# Reading a helical binder's interface on IscR

The target is IscR from Clostridia, a helix-turn-helix transcription regulator. Every structure and every verdict on binding below is a computed prediction; nothing here has been measured.

Target sequence: MKISTKVEFGIIAVIDIASHSLNGNAVTTPEIAKRQNISKKYLEQILSSLSSAGLVRGQKGSNGGYVITKSLKEITFKDIINALDTNVLSNVYFNTRGDDDVMIRLIDNSLWSKMSSYLQEYAESITLAQLCDEYIKNNEIEHNIPMYYI

Starting binder sequence: MLNLTVREAVARLRELLAEVTDPDDAHDIRFYLAFLEEKIEKYGIDDDGDMSELYRDVFEDALDFIEDYERRNR

Predicted starting complex, target first:
């Protein structure tokens, strides 16, 4: 499985926003860019994709920045991946024959569809809340510092 | 739109880094430079080589950045 740079940085950005907005404060693009060492320009493109998928929302004014749009328990890893690239968890495209070919249907039904289903079930079982908890625990172990600042 | 190779974009970003004064621009230049230099070192991209589809969007964003920066600072 190969994932694009957009998907990698997108997952990082969502976890960063979620973990630094627990008090309800929005997270600014410069804050994410500095913490995660991502270009502000590039990060804006990622945030646009996440906003279009309804995972984050931009706000203006003195409390400006980005917030997560739903409870962290309601957002799955599947939702995050699909907001960034719908092909990561899904279909194998066949280049040799059409998808109505008998042999291609056999291979797809017996192998690729089952593997895709397992990946999607796993991704759906993991919530953004769980990812944030793991990030906080790992950061506390690595640096012996509580991760509740925003 | 700029039409540079990966190596030409790296050379241009090095030049911009040497003159940049805005901290936000410096941050972005360092990101693009580090990213592209890593891909050259790790994967050996030559002058006429294609950037992998997995990294292409960052390279194209770097070209847009260079074009925008030079327009703002000339």
């Amino acid at each position: 499985m190969k994932i694009s740079t957009k998907v990698e940085f997108g997952i990082i950005a969502v976890i960063d926003i979620a973990s630094h907005s627990l008090n309800g404060n929005a997270v600014t693009t410069p804050e994410i860019a500095k913490r995660q060492n991502i270009s502000k320009k590039y990060l804006e493109q990622i945030l646009s994709s996440l906003s279009s998928a309804g995972l984050v929302r931009g706000q203006k004014g003195s409390n400006g920045g980005y917030v997560i749009t739903k409870s962290l328990k309601e957002i799955t890893f599947k939702d995050i991946i699909n907001a960034l690239d719908t092909n990561v968890l899904s279909n194998v495209y066949f280049n040799t024959r059409g998808d109505d070919d008998v042999m291609i249907r056999l291979i797809d039904n017996s192998l690729w569809s089952k593997m895709s289903s397992y990946l999607q079930e796993y991704a759906e079982s993991i919530t953004l809340a769980q990812l944030c908890d793991e990030y906080i625990k790992n950061n506390e172990i690595e640096h012996n510092i509580p991760m509740y600042y925003i | 739109m700029l039409n540079l190779t990966v190596r030409e974009a790296v050379a241009r970003l090095r030049e911009l880094l040497a003159e940049v004064t805005d901290p936000d621009d410096a941050h972005d230049i360092r990101f693009y430079l580090a990213f592209l230099e890593e891909k050259i070192e790790k994967y050996g991209i030559d002058d006429d080589g294609d950037m992998s589809e997995l990294y292409r969007d960052v390279f194209e964003d770097a070209l847009d950045f260079i074009e925008d920066y030079e327009r703002r600072n000339r």

The starting design is a small helical protein that lays helix 2, helix 3 and one loop against the target. On helix 2, the binder's Phe31 packs on the target's Phe9, Ile38, Ser39 and Tyr42, while the binder's Asp24 forms a salt bridge with the target's Lys40. On helix 3, the binder's Asp57, Val58, Asp61, Asp64 and Phe65 line up along the target's Lys41 and Tyr42, with Val58 also reaching the target's Thr5. From the loop, the binder's Leu54 covers the target's Lys2 and Ser4. The site is thus a small greasy patch ringed by lysines, facing a binder rich in acidic residues.

## Helix 2 and helix 3 beside Ser39 and Thr5

Problem: The first variant carries two mutations, histidine 27 to glutamate and valine 58 to isoleucine. His27 hydrogen-bonds through its side chain to the backbone of the target's Ala33 and Ile38; Val58 packs on the target's Thr5 and Tyr42. Can both sites take the change?

Solution: The pair is predicted to diminish binding by a wide margin, so the starting design stays the best design so far. The model settles on no reliable placement, so no new contacts can be read. Glutamate brings a negative charge where histidine had served, which may hurt, but the two mutations cannot be separated.

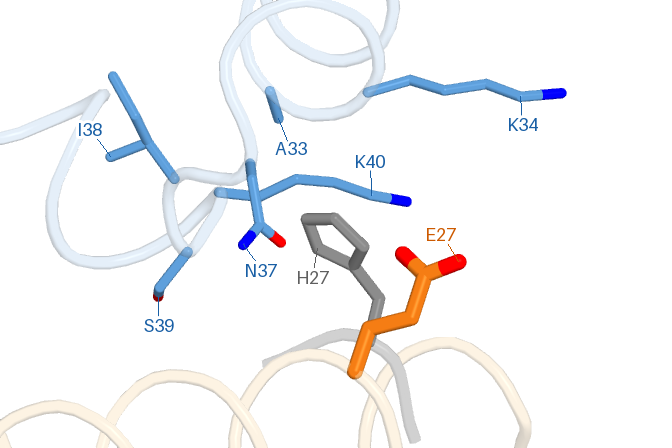
Histidine 27 to glutamate, with the old side chain in gray, the new one in orange, and the target's Ala33, Lys34, Asn37, Ile38, Ser39 and Lys40 in blue. The close-ups each come from a single predicted structure, whose polar contacts are dashed; the discussion ignores those that don't recur across predictions.

Problem: The binder's Tyr32 packs on the target's Ser39 and hydrogen-bonds to it. What happens with tyrosine 32 to phenylalanine, which keeps the ring and drops the hydroxyl?

Solution: This variant is expected to be a weaker binder, and it is set aside. Its pose is too uncertain to list contacts. A likely reason is that phenylalanine cannot make the hydrogen bond to Ser39.

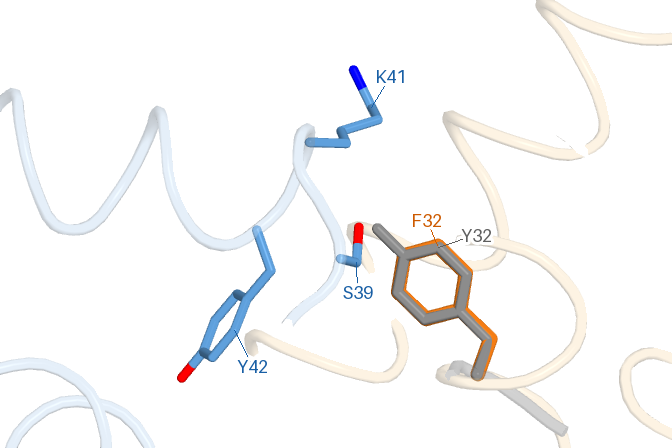
Tyrosine 32 to phenylalanine, with the target's Ser39, Lys41 and Tyr42.

Problem: The next variant combines tyrosine 32 to histidine with valine 58 to tyrosine. The first site touches the target's Ser39, the second its Thr5 and Tyr42. Does a smaller polar ring at one site and a much larger one at the other work?

Solution: It scores far below the best design so far, which is unchanged. Again the modelled pose cannot be trusted. Tyrosine may simply be too big for valine's place, though the histidine could be equally to blame.

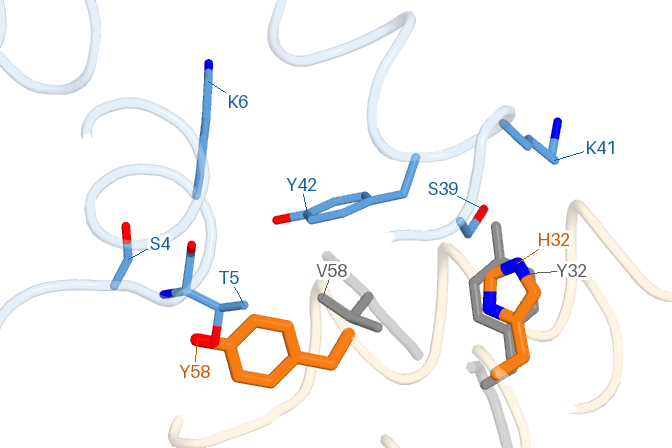
Tyrosine 32 to histidine and valine 58 to tyrosine, laid onto the earlier design's pose, with the target's Ser4, Thr5, Lys6, Ser39, Lys41 and Tyr42.

Problem: Tyrosine 32 to glutamine keeps a side chain able to hydrogen-bond to the target's Ser39 but gives up the aromatic ring. Is polarity enough?

Solution: Binding is predicted to weaken greatly, and the variant is dropped. No dependable contacts emerge. Since phenylalanine cost less here than glutamine, the ring probably matters more than the polar group.

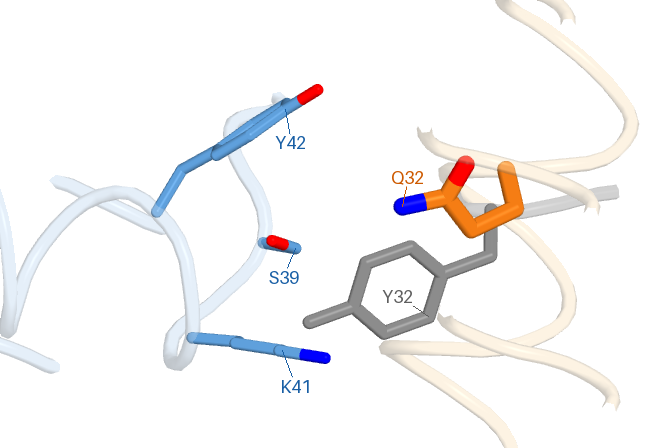
Tyrosine 32 to glutamine, with the target's Ser39, Lys41 and Tyr42.

## Helix 3 along Lys41 and Tyr42, and Phe31 opposite

Problem: The binder's Asp64 packs on the target's Lys41. Would aspartate 64 to tryptophan, trading a small acid for a large aromatic, cover that lysine better?

Solution: The mutation is predicted to be harmful, and the best design so far keeps its aspartate. The new side chain has no well-defined position. Losing a negative charge beside a lysine is a plausible cause.

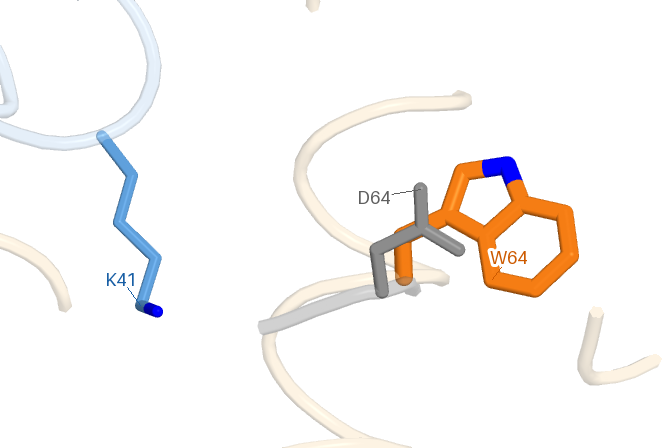
Aspartate 64 to tryptophan, with the target's Lys41.

Problem: The binder's Asp57 packs on the target's Tyr42 and hydrogen-bonds to it. Can aspartate 57 to leucine replace that with greasy contact?

Solution: No: this variant is expected to be a much weaker binder, and it is not kept. The pose is unclear. Leucine's side chain cannot hydrogen-bond to Tyr42, which probably explains part of the loss.

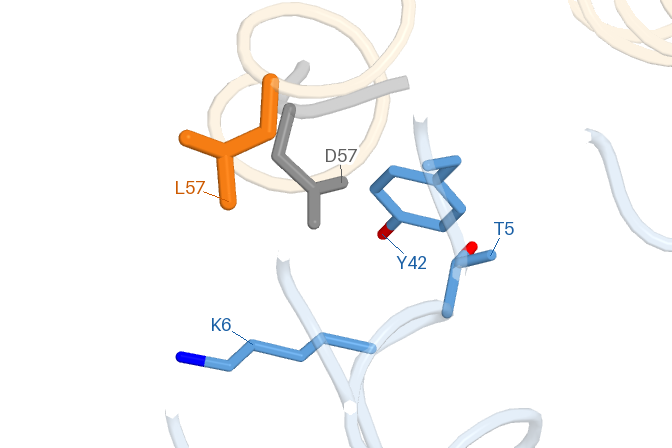
Aspartate 57 to leucine, with the target's Thr5, Lys6 and Tyr42.

Problem: The binder's Phe31 packs on the target's Phe9, Ile38, Ser39 and Tyr42. Does phenylalanine 31 to isoleucine, still greasy but no longer aromatic, fill the same space?

Solution: It scores far below the best design so far and goes no further. The model gives no firm arrangement of the new side chain. Isoleucine is smaller and lacks the flat ring, so it probably covers this patch less well.

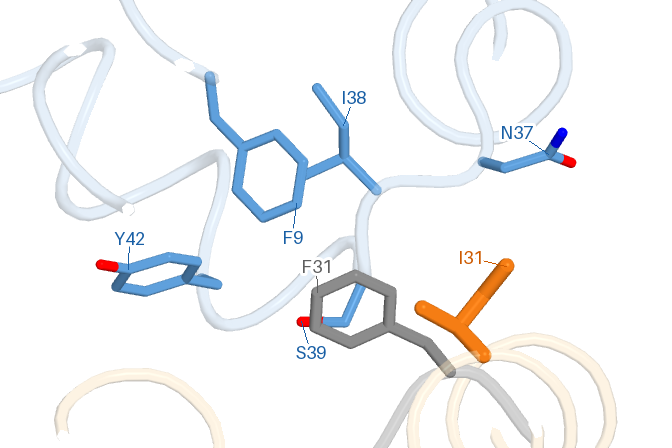
Phenylalanine 31 to isoleucine, with the target's Phe9, Asn37, Ile38, Ser39 and Tyr42.

Problem: The binder's Asp61 is busy: it packs on the target's Lys41 and Tyr42, forms a salt bridge with Lys41, and hydrogen-bonds to Gln45 and to the backbone of Tyr42. What does aspartate 61 to valine do?

Solution: The mutation is predicted to boost binding, and valine 61 is carried forward. Val61 still packs on Lys41 and Tyr42, though the polar bonds are gone, and the binder's Phe31 now also packs on the target's Asn37. Perhaps a nonpolar side chain suits the ring of Tyr42 better than a charged one; a tally of contacts alone would not have foretold this.

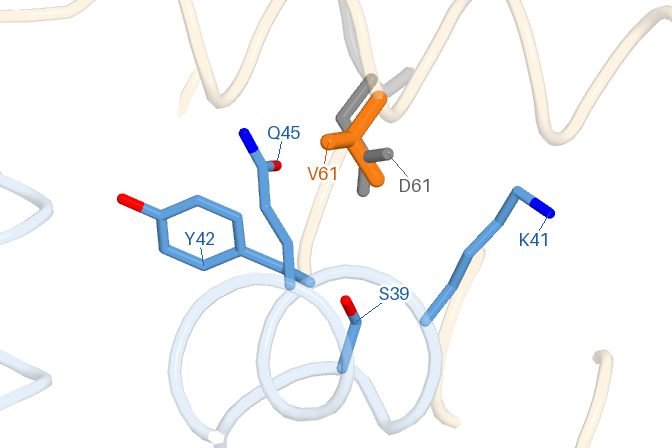
Aspartate 61 to valine, with the target's Ser39, Lys41, Tyr42 and Gln45.

## Helix 2, away from the target and facing it

Problem: The binder's Leu33 makes no steady contact with the target. Can leucine 33 to isoleucine, a change of shape at equal size, matter at all?

Solution: It is predicted to strengthen binding, and isoleucine 33 joins the best design so far. The new residue does not touch the target either, and Phe31 even loses its packing on the target's Tyr42. The contacts do not explain the gain; an effect on the binder's own packing is possible.

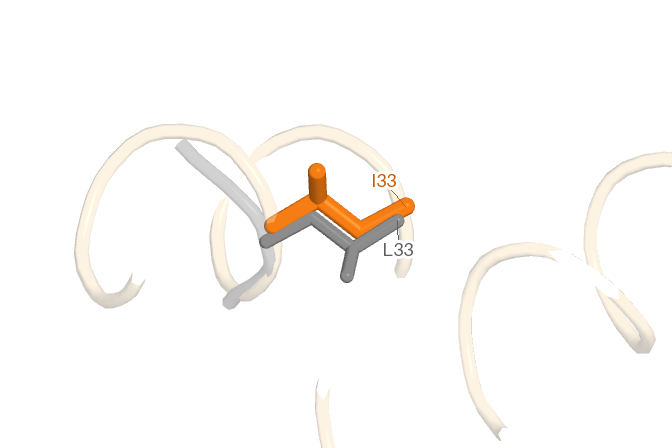
Leucine 33 to isoleucine, with no target residue close enough to be drawn.

Problem: Two mutations come together, aspartate 28 to glutamate and tyrosine 32 to phenylalanine. Asp28 packs on the target's Ser39 and Lys40 and hydrogen-bonds to the backbone of Lys40 and Lys41; Tyr32 packs on Ser39 and hydrogen-bonds to it. Does the pair help?

Solution: The double variant scores above the best design so far and replaces it. Glu28 keeps every contact of Asp28 and adds a hydrogen bond to Ser39, while Phe32 keeps only its packing there. His27 loses its bond to the backbone of Ala33. Glutamate's longer acid may make up for the missing hydroxyl, but the credit cannot be divided. Phenylalanine 32 alone did worse earlier, in a different background.

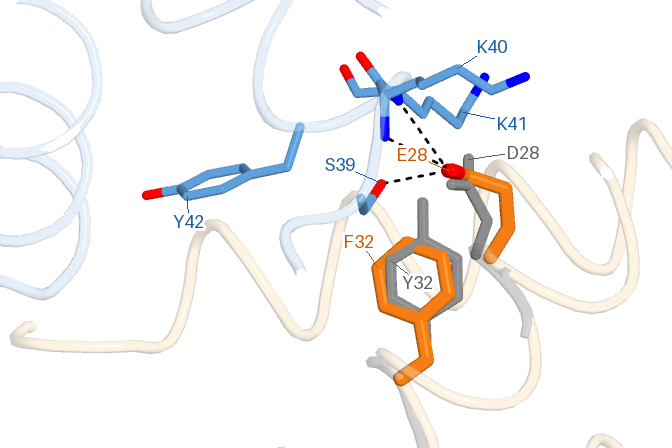
Aspartate 28 to glutamate and tyrosine 32 to phenylalanine, with the target's Ser39, Lys40, Lys41 and Tyr42.

## The loop, helix 3 and the binder's N-terminus

Problem: This variant joins histidine 27 to tyrosine with leucine 54 to glutamate. His27 now hydrogen-bonds to the backbone of the target's Ile38; Leu54 packs on Lys2 and Ser4, and its backbone bonds to Thr5. Are these sites tolerant?

Solution: Together the mutations are predicted to weaken binding, and neither is kept. Yet Tyr27 bonds to the backbone of Ala33 and Ile38 and packs on Ile38, and Glu54 holds all of leucine's contacts. The contacts therefore do not account for the loss, nor show which mutation causes it.

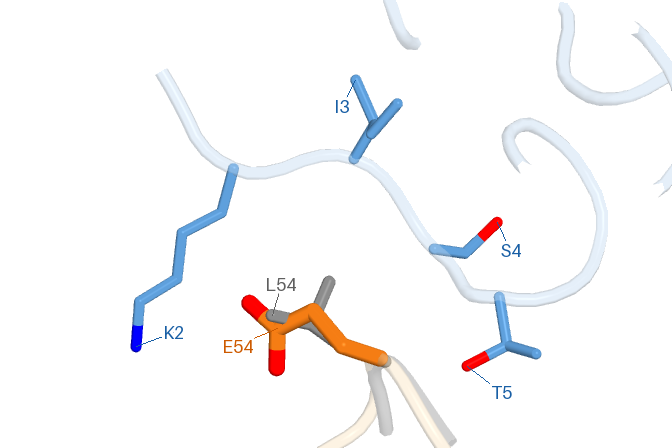
Leucine 54 to glutamate, with the target's Lys2, Ile3, Ser4 and Thr5.

Problem: Aspartate 57 to glutamine keeps a polar side chain next to the target's Tyr42 but removes the charge. Is that a fair swap?

Solution: The variant is expected to be a weaker binder, so aspartate stays. Gln57 still packs on and bonds to Tyr42, and even gains a hydrogen bond to Gln45. The contacts look richer, so they leave the result unexplained; the lost charge may count.

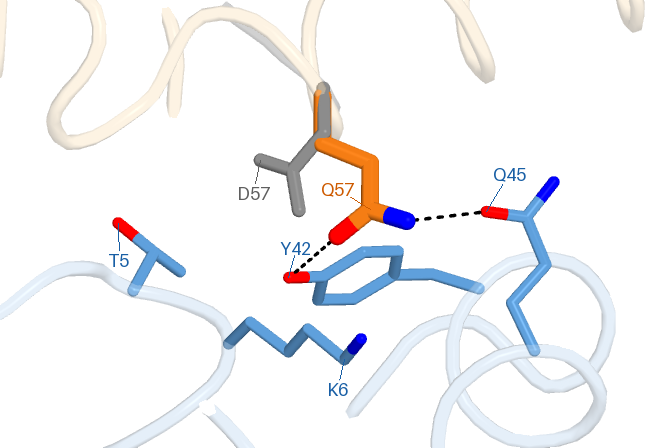
Aspartate 57 to glutamine, with the target's Thr5, Lys6, Tyr42 and Gln45.

Problem: The binder's own Thr5, not to be confused with the target's, has no steady contact across the interface. Does threonine 5 to serine change anything?

Solution: It is predicted to be harmless, leaving binding about the same, and the best design so far stands. Ser5 also makes no steady contact, which fits so small a change away from the target.

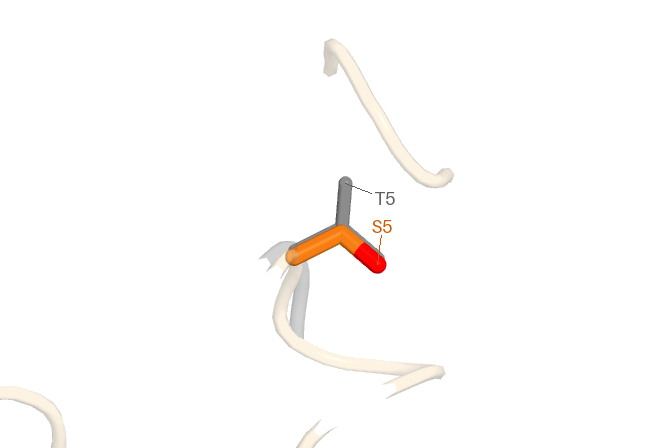
Threonine 5 to serine in the binder, with no target residue close enough to be drawn.

## Phe31, Leu54 and the start of helix 2

Problem: The binder's Phe31 now packs on the target's Phe9, Asn37, Ile38 and Ser39. How does the helix fare with phenylalanine 31 to proline?

Solution: Binding is predicted to drop sharply, and the mutation is rejected. Pro31 still packs on Asn37, Ile38 and Ser39 but loses Phe9, and His27 loses its bond to the backbone of Ile38. Proline lacks the aromatic ring and tends to disrupt helices, so both may contribute.

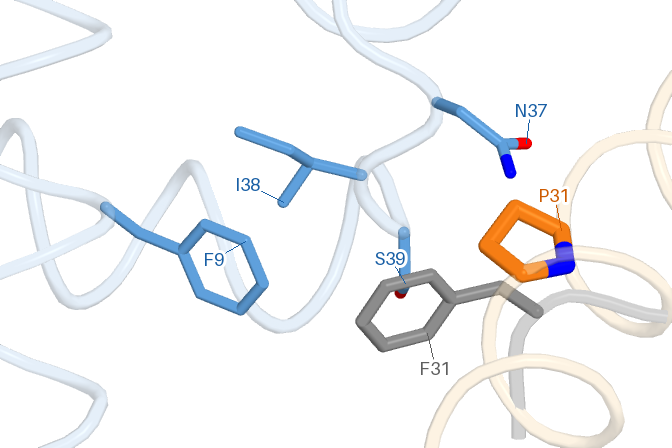
Phenylalanine 31 to proline, with the target's Phe9, Asn37, Ile38 and Ser39.

Problem: Phenylalanine 31 to asparagine offers hydrogen bonds in place of greasy packing. Can they pay for the ring?

Solution: This variant, too, scores far below the best design so far, which keeps Phe31. Asn31 bonds to the side chain of Asn37 and to the backbone of Asn37 and Ser39, and packs on Ile38 and Ser39, but it no longer reaches Phe9. Polar bonds apparently do not repay the lost aromatic packing.

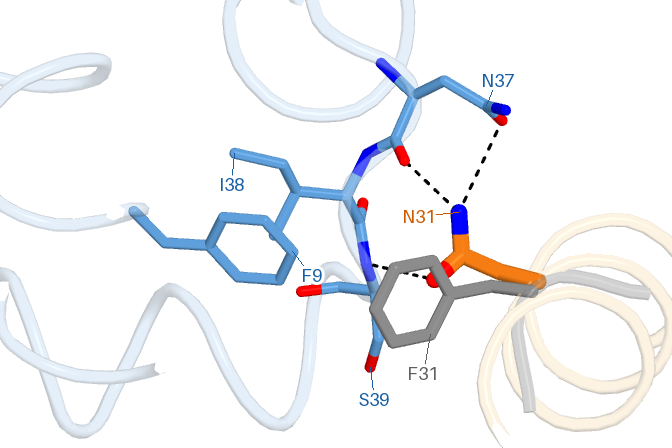
Phenylalanine 31 to asparagine, with the target's Phe9, Asn37, Ile38 and Ser39.

Problem: The binder's Leu54 packs on the target's Lys2 and Ser4 while its backbone bonds to Thr5. Is the backbone enough, if leucine 54 becomes proline?

Solution: Leucine 54 to proline is predicted to be harmful, and leucine remains. The backbone bonds to Thr5 survive, but the packing on Lys2 and Ser4 disappears. That lost side-chain cover is the likely cost.

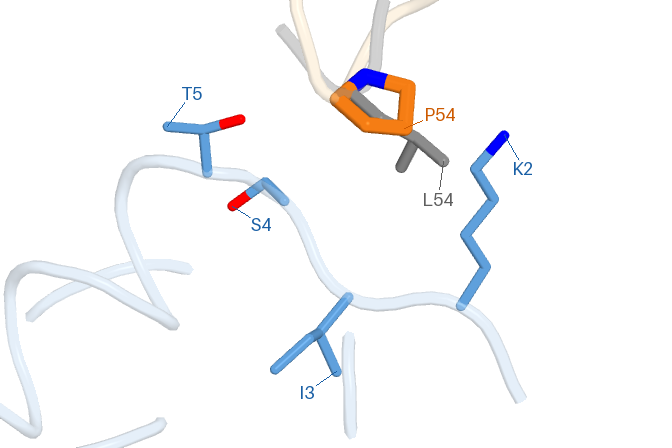
Leucine 54 to proline, with the target's Lys2, Ile3, Ser4 and Thr5.

Problem: The binder's Asp24 formed a salt bridge with the target's Lys40 in the starting design, but has no steady contact in the best design so far. Does aspartate 24 to glutamate, one carbon longer, restore it?

Solution: Predicted binding is essentially unchanged, and the mutation is not adopted. Glu24 makes only a faint contact with Lys40, in keeping with the flat result.

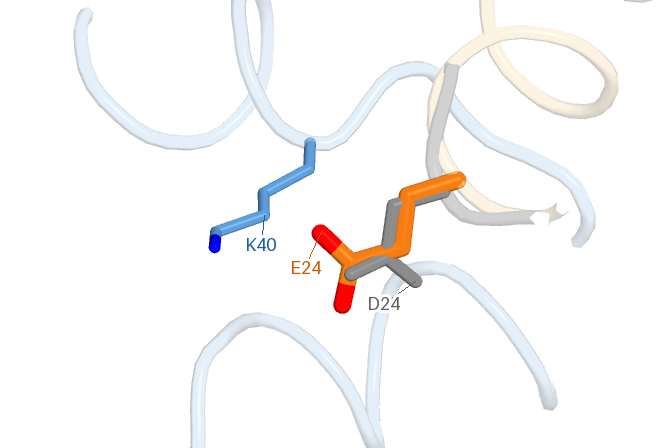
Aspartate 24 to glutamate, with the target's Lys40.

## The finished interface and what the target wants

The overall best is the design with glutamate 28, phenylalanine 32, isoleucine 33 and valine 61. It is predicted to bind far better than the starting design, with a confidently modelled interface. Its Asp64 and Asp68 both form salt bridges with the target's Lys41.

Final binder sequence: MLNLTVREAVARLRELLAEVTDPDDAHEIRFFIAFLEEKIEKYGIDDDGDMSELYRDVFEVALDFIEDYERRNR

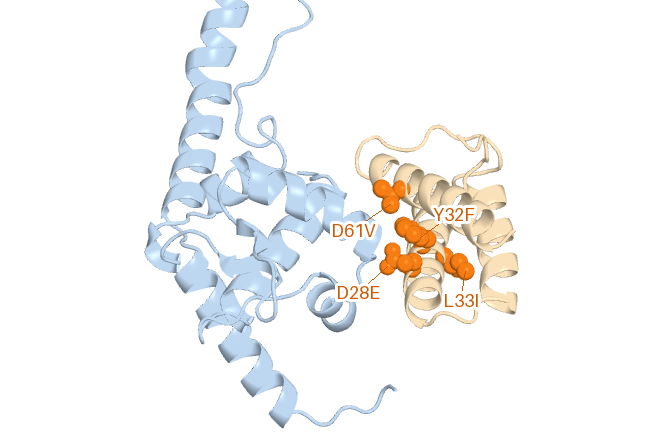
The whole final complex, target in pale blue and binder in pale orange, with the side chains that differ from the start as orange spheres.

The predictions favor an aromatic anchor at binder position 31, over the target's Phe9 and Ile38: isoleucine, proline and asparagine all cost heavily. Position 32 also seems to want a ring against Ser39, with phenylalanine accepted alongside glutamate 28. That glutamate suits the stretch from Ser39 to Lys41, though its own share of the gain is unproven.

On helix 3, the predictions favor aspartate at 57, beside Tyr42, over leucine or glutamine, and an acid rather than tryptophan at 64, beside Lys41. Position 61 shows the limit of matching charges: there, small and nonpolar valine does better than aspartate. In the loop, leucine at 54 gives useful cover to Lys2 and Ser4, and proline is best avoided.

Some advice stays tentative. Histidine 27 and valine 58 changed only in pairs that lost, so keeping them is the cautious choice. Leucine 33 to isoleucine is a reminder that a residue away from the target can still matter, while the binder's positions 5 and 24 appear to tolerate close substitutes.